The surface to be bound on this bacterial glutaredoxin is chemically mixed. A cysteine loop flanked by tyrosines lies near a hydrophobic helix face, with lysine, arginine and glutamate side chains around them. A binder has to cover the greasy parts while giving nearby charges and backbone groups partners as good as the water they lose.

Target sequence: MVTIYTKDYCPYCVQAKNLFTSLGVEFTEVDVTNNPDILMEIVEKTRMRTVPQIFIGDTFLGGYTDVAALHAEGKLLPMLEAK

Starting minibinder, 94 residues: GMRIKKVEINDKNEADIQLEEGDMFVDVYFRAEKNENGKYEISKLYMLYPASLSLSADDLYDFIAERAKVEMDSKDEVRAVFRQLVKAIKEKVQ

The two are predicted to dock like this:
Amino acid sequence: MVTIYTKDYCPYCVQAKNLFTSLGVEFTEVDVTNNPDILMEIVEKTRMRTVPQIFIGDTFLGGYTDVAALHAEGKLLPMLEAK
Amino acid sequence: GMRIKKVEINDKNEADIQLEEGDMFVDVYFRAEKNENGKYEISKLYMLYPASLSLSADDLYDFIAERAKVEMDSKDEVRAVFRQLVKAIKEKVQ
């Protein structure tokens, strides 16, 4: 299951959602705008201060540029299909 | 540059600040807690922002972190220091 942590007015967040939509991959969006509890949780978990933050299950993939690179290398879809 | 859009300081010694640059937002959160000496100190500092703002927002984080090295004697002083931090942030980004 893909989870994308986003904020309002975030161009890379839009690009990340568009990428998964274009691949026909369902995702859950977690909007962290004005939600300090979720903000603290994900920053402590990943040590990253930026959005988007993209997960497959409990596995952190990084931000949009990280996921786009995985896709360009042909690695993203196999990771989504792995057991 | 960035401008302060929203500031909330509550009675739990927490500050929530939202800055904007264009249509994008930078969230800043800090909290003061009592230390072993019975003084208040800023114990939590978090920011979250779109990756496209990393250069300016990382600079702001360093600015706040340096000024967050402070001890305060009371909740009233915590609120005063938090207001001073907000003013300093405003002066830095504008």

All structures and binding effects here are computed predictions, and none has been measured. Each step mutates the best design so far, called the template, and is compared with it.

## Step 1: M24 and Y46

The mutations are M24->Q and Y46->A. Binder M24 rests on target P11, while binder Y46 lies against target L39, M40 and E44 and hydrogen bonds to that glutamate. Predicted binding is about the same, so the template stays. Q24 only grazes target Y9 and P11, and A46 hardly reaches L39, M40 and V43. Giving up so much contact without a penalty suggests that neither original side chain is essential.

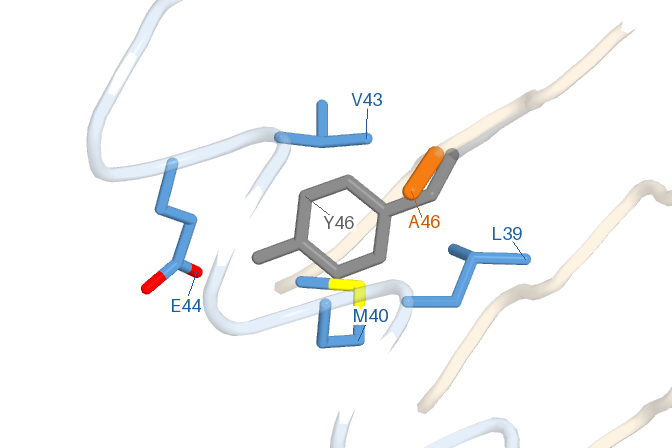
Y46->A beside target L39, M40, V43 and E44, with the old side chain gray, the new one orange and target residues blue. In every panel, a dashed line is a polar contact in that particular model; the description keeps to bonds found in a majority of the models.

## Step 2: P50 and A51

Next come P50->F and A51->G, in a binder loop. P50 sits against target C10. A51 touches target Y12 and T50 and makes a backbone hydrogen bond with V51. The pair is predicted to weaken binding and is dropped. The variant has no reliable docked structure. Phenylalanine may crowd the cysteine, and glycine may loosen the loop, but the effects cannot be separated.

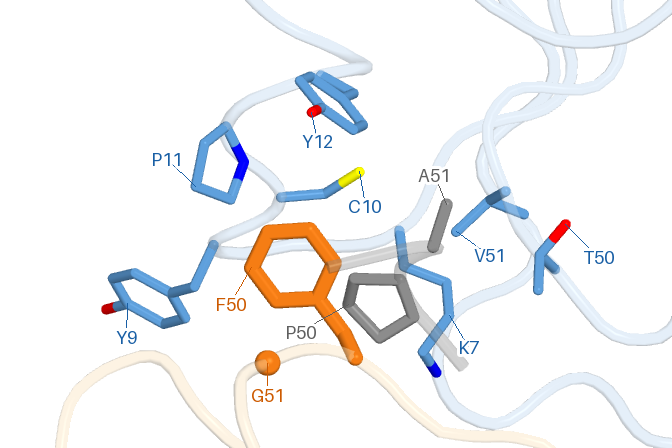
P50->F and A51->G laid onto the template's pose, near target C10, Y12, T50 and V51.

## Step 3: M24

M24->Q now comes alone, replacing the binder strand residue that rests on target P11. Predicted binding is essentially unchanged, and the template is kept. Q24 just brushes target Y9, C10 and P11, so the methionine's hydrophobic contact seems to be worth little. By comparison with step 1, the Y46 ring also looks dispensable.

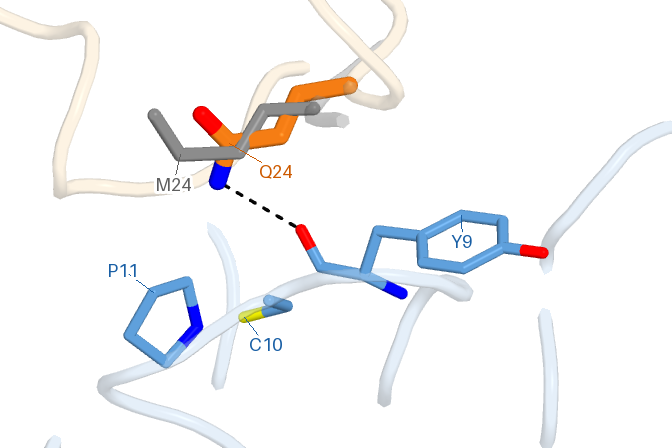
M24->Q next to target Y9, C10 and P11.

## Step 4: D27

D27->M changes a binder strand residue that forms a salt bridge with target K7. This variant is predicted to bind more weakly and is set aside. Its placement on the target is uncertain. Methionine cannot pair with a charge, so a likely cost is leaving the lysine without a partner at the interface.

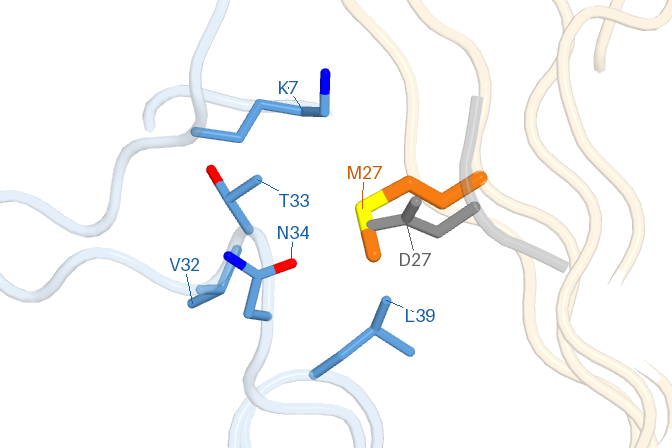
D27->M among target K7, V32, T33, N34 and L39.

## Step 5: D16, Y49 and D58

This step combines D16->N, Y49->F and D58->I. Binder D16 grazes target P36, and binder D58 forms a salt bridge with target R49. Binder Y49 lies against target R49 and T50, hydrogen bonds to the arginine, and pairs its backbone with those of R49 and V51.

Predicted binding is weaker, so none of these is kept. No dependable model of the complex emerges. Removing both a hydroxyl and a carboxylate near the arginine could deprive it of polar partners, though no single mutation can be blamed.

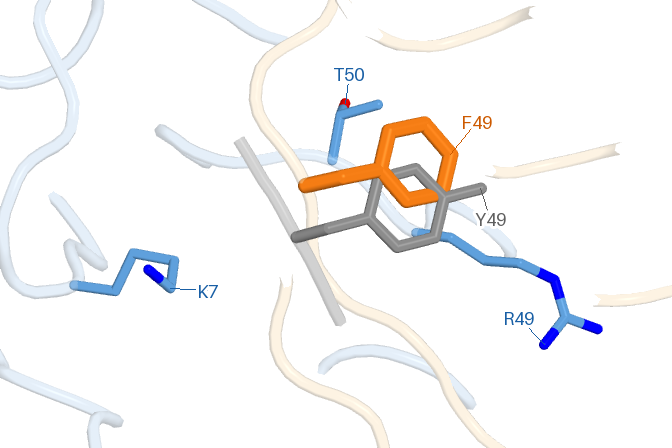
Y49->F with target K7, R49 and T50.

## Step 6: Y61

In the binder's first helix, Y61->K replaces a ring that lies against target R49. The mutation is predicted to diminish binding and is discarded. The model cannot place the variant with confidence. An aromatic face is a good neighbor for arginine, whereas lysine probably loses that packing and adds repulsion.

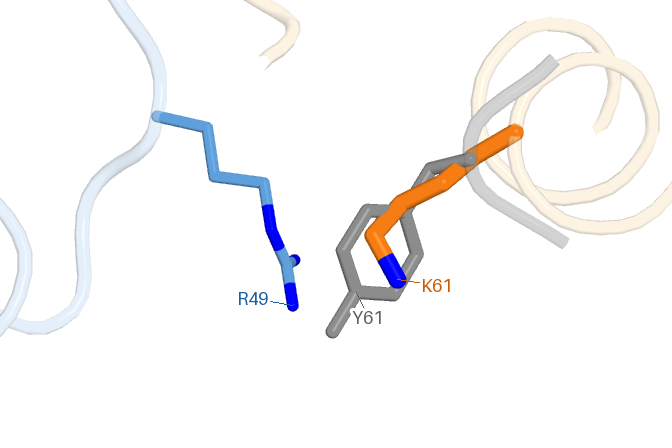
Y61->K beside target R49.

## Step 7: P50

P50->G removes the binder loop's ring from against target C10. Predicted binding is weaker, and proline stays. There is no trustworthy bound structure to inspect. Proline restricts the backbone and offers a compact nonpolar surface, and glycine does neither. Together with step 2, this suggests that the loop needs a particular shape.

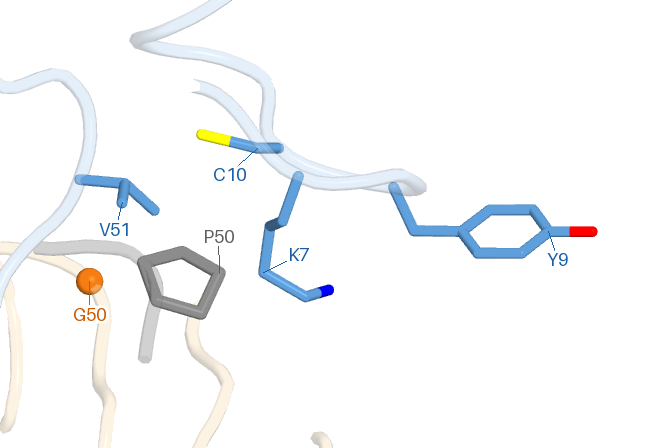
P50->G near target K7, Y9, C10 and V51.

## Step 8: K6, D27 and M47

K6->L, D27->E and M47->I all fall in binder strands. K6 skims target N34, D27 pairs with target K7, and M47 lightly touches target V43 and R49. Together they are predicted to weaken binding and are not retained. The docking is again uncertain. Glutamate keeps the charge but reaches farther, so the salt bridge may depend on length too, although either other mutation could be responsible.

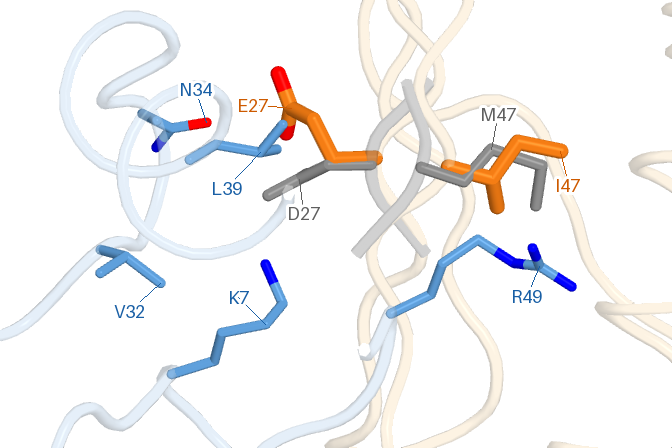
D27->E and M47->I laid onto the template's pose, with target K7, V32, N34, L39 and R49.

## Step 9: A15 and D23

The mutations are A15->L and D23->N. Binder A15 is a strand residue with no persistent target contact, and D23, in a loop, leans on target Y9. The variant is predicted to bind more tightly and becomes the template.

L15 makes no lasting contact either, and N23 still leans on Y9. Binder M24 now packs against Y9 as well, while binder F25 leaves that ring and Y46 leaves target L39. A neutral amide may suit the aromatic neighbor better than a carboxylate, or leucine may steady the binder's sheet; this step cannot tell which.

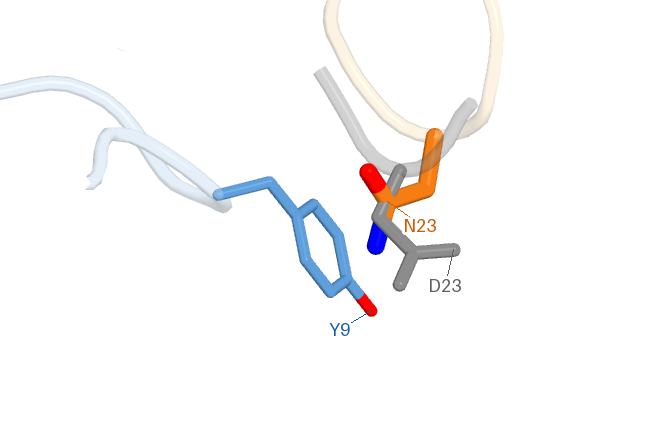
D23->N against target Y9.

## Step 10: R3 and A88

R3->K in the binder's first strand and A88->L in its second helix alter residues with no regular target contact. Predicted binding holds about level, so the template remains. Both new side chains also stay clear of the target, which fits the lack of effect.

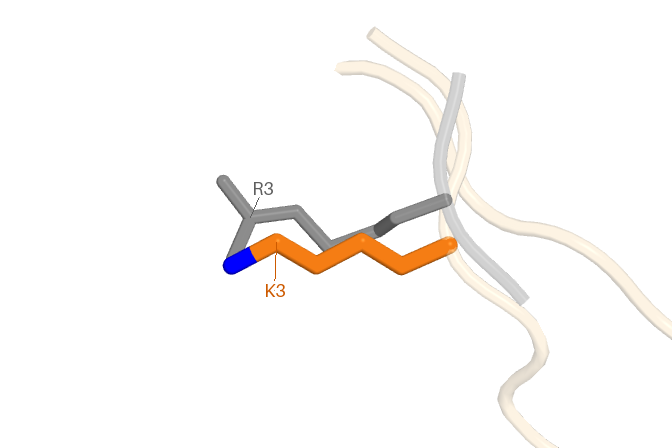
R3->K, with no target residue close enough to be drawn.

## Step 11: E21, M24 and L55

This step makes E21->D, M24->Q and L55->E. Of these binder residues, only M24 consistently touches the target, at Y9. The set is predicted to leave binding much as it was and is not adopted. Q24 keeps the Y9 packing and adds a hydrogen bond to its backbone, while D21 and E55 make no steady contact. The new bond may simply replace one to water.

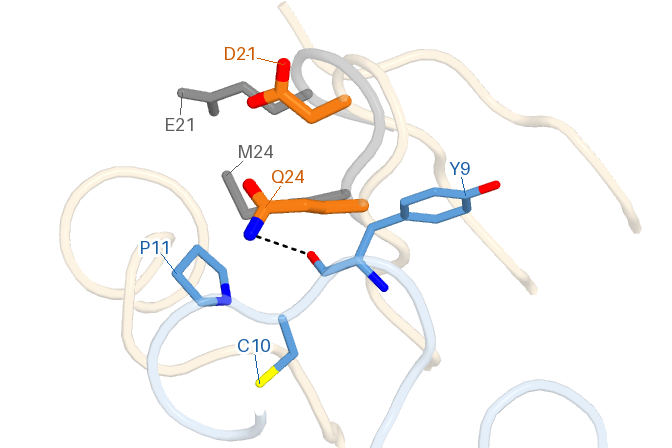
M24->Q and E21->D, with target Y9, C10 and P11.

## Step 12: N23, R31 and K44

Here the mutations are N23->K, R31->Y and K44->H. Binder N23 rests on target Y9, R31 grazes target M40, and K44 forms a salt bridge with target E44. Predicted binding is far weaker, and the template stands. The variant finds no convincing position on the target. Histidine, shorter and mostly uncharged, probably cannot keep the salt bridge, but the lysine near Y9 or the new ring near M40 could matter as much.

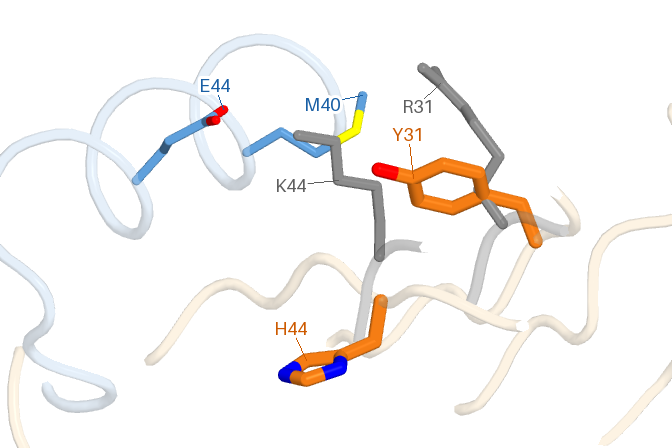
K44->H and R31->Y laid onto the template's pose, beside target M40 and E44.

## Step 13: D16, E21 and K75

D16->L and E21->D lie in the binder's second strand, and K75->A in its second helix. None of the old residues holds a steady target contact in this template. The combination is predicted to boost binding greatly, and all of it is carried forward.

L16 now packs against target P36, while D21 and A75 stay off the interface. Binder Q18 also hydrogen bonds to target N34, and binder F25 settles on target T33. Leucine is the most plausible contributor, since it offers the proline ring a nonpolar partner, but it is not tested alone.

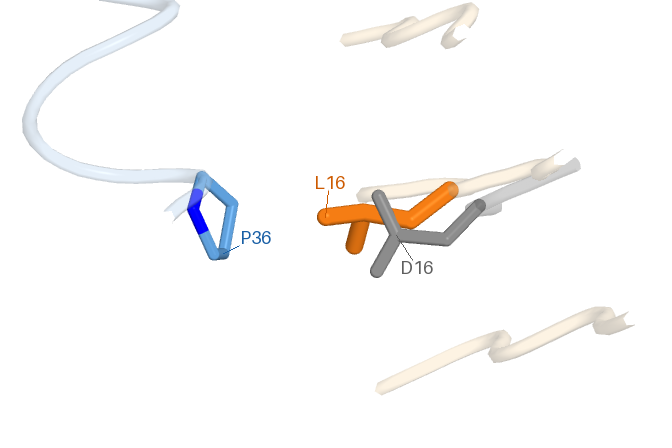
D16->L beside target P36.

## Step 14: D73

D73->S changes a binder loop residue that has no stable contact with the target. It is predicted to diminish binding, so aspartate is retained. S73 makes no such contact either, and the interface offers no explanation. An effect on the binder's own structure or overall charge is possible.

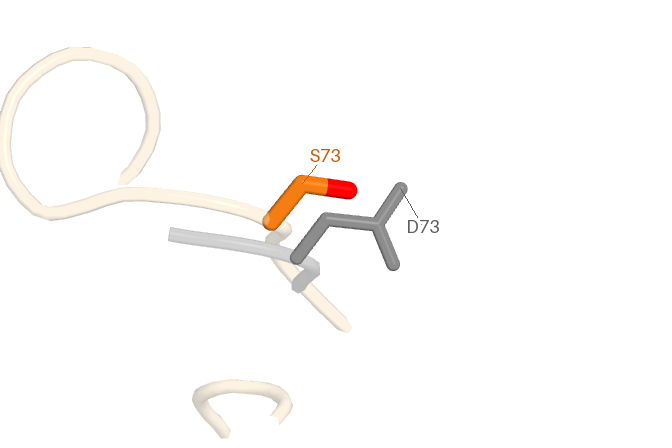
D73->S, with no target residue near enough to be drawn.

## Step 15: Y29

Y29->V replaces a binder strand residue that packs against target M40. This is predicted to strengthen binding, and the variant becomes the template. V29 keeps the contact, and binder E14 now reaches M40 too. Valine favors strands, and its smaller size may let the sheet fit more closely around the methionine.

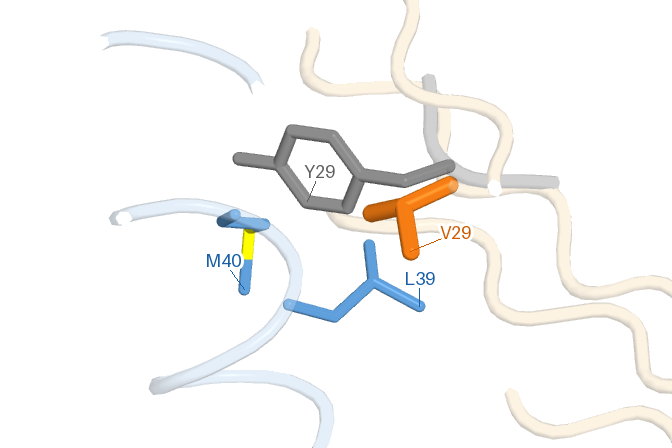
Y29->V next to target L39 and M40.

## Step 16: Y49

Y49->R alters the binder loop residue that lies on target R49 and T50, hydrogen bonds to the arginine and pairs with the backbone of R49 and V51. The variant is predicted to bind much more weakly and is rejected. No reliable complex is modelled. Arginine probably repels target R49, and like the phenylalanine in step 5 it lacks tyrosine's combination of ring and hydroxyl.

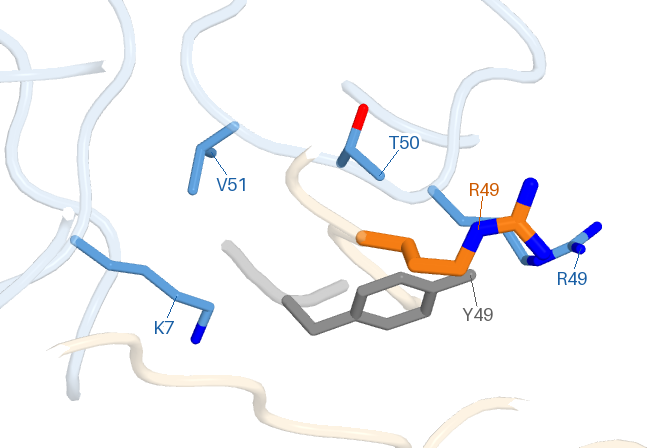
Y49->R laid onto the template's pose, among target K7, R49, T50 and V51.

## The resulting design

The best design is the template from step 15, carrying A15->L, D16->L, E21->D, D23->N, Y29->V and K75->A. Its interface is confidently modelled, and its predicted binding is far stronger than that of the starting design.

Final sequence: GMRIKKVEINDKNELLIQLEDGNMFVDVVFRAEKNENGKYEISKLYMLYPASLSLSADDLYDFIAERAKVEMDSADEVRAVFRQLVKAIKEKVQ

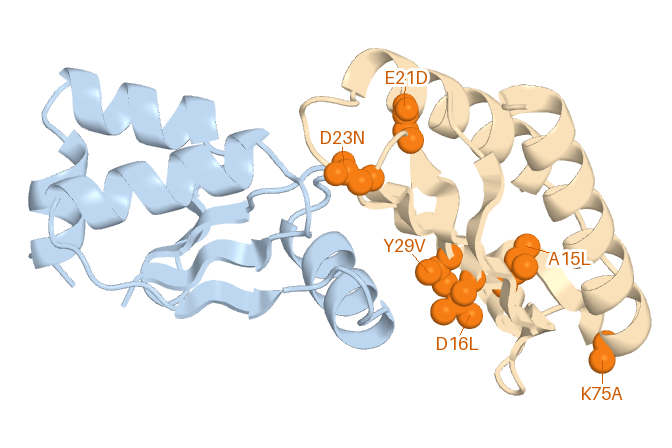
The final complex, with the target pale blue, the binder pale orange and side chains that differ from the start as orange spheres.

## What this target wants

The predictions favor a well-shaped binder loop at positions 48 to 51. Y49 and A51 pair with the target backbone, P50 meets target C10, and L48, never mutated here, lies against target K7, L39, V43 and R49 through V51. Single mutations support tyrosine at 49 and proline at 50.

They also favor partners for the target's charges: binder D27 for target K7, and the Y49 and Y61 rings for target R49. Binder D58 with target R49 and binder K44 with target E44 fit this pattern, although both are changed only in combinations.

On the target's helix, modest aliphatic side chains look best: valine at binder 29 against M40 and, less certainly, leucine at 16 against P36. Asparagine at 23 appears to suit target Y9, and positions 24 and 46 seem tolerant.

The predictions argue against positive charge beside target R49, glycine at binder 50 and a nonpolar replacement for D27. They also favor keeping binder D73, even though it makes no steady contact with the target.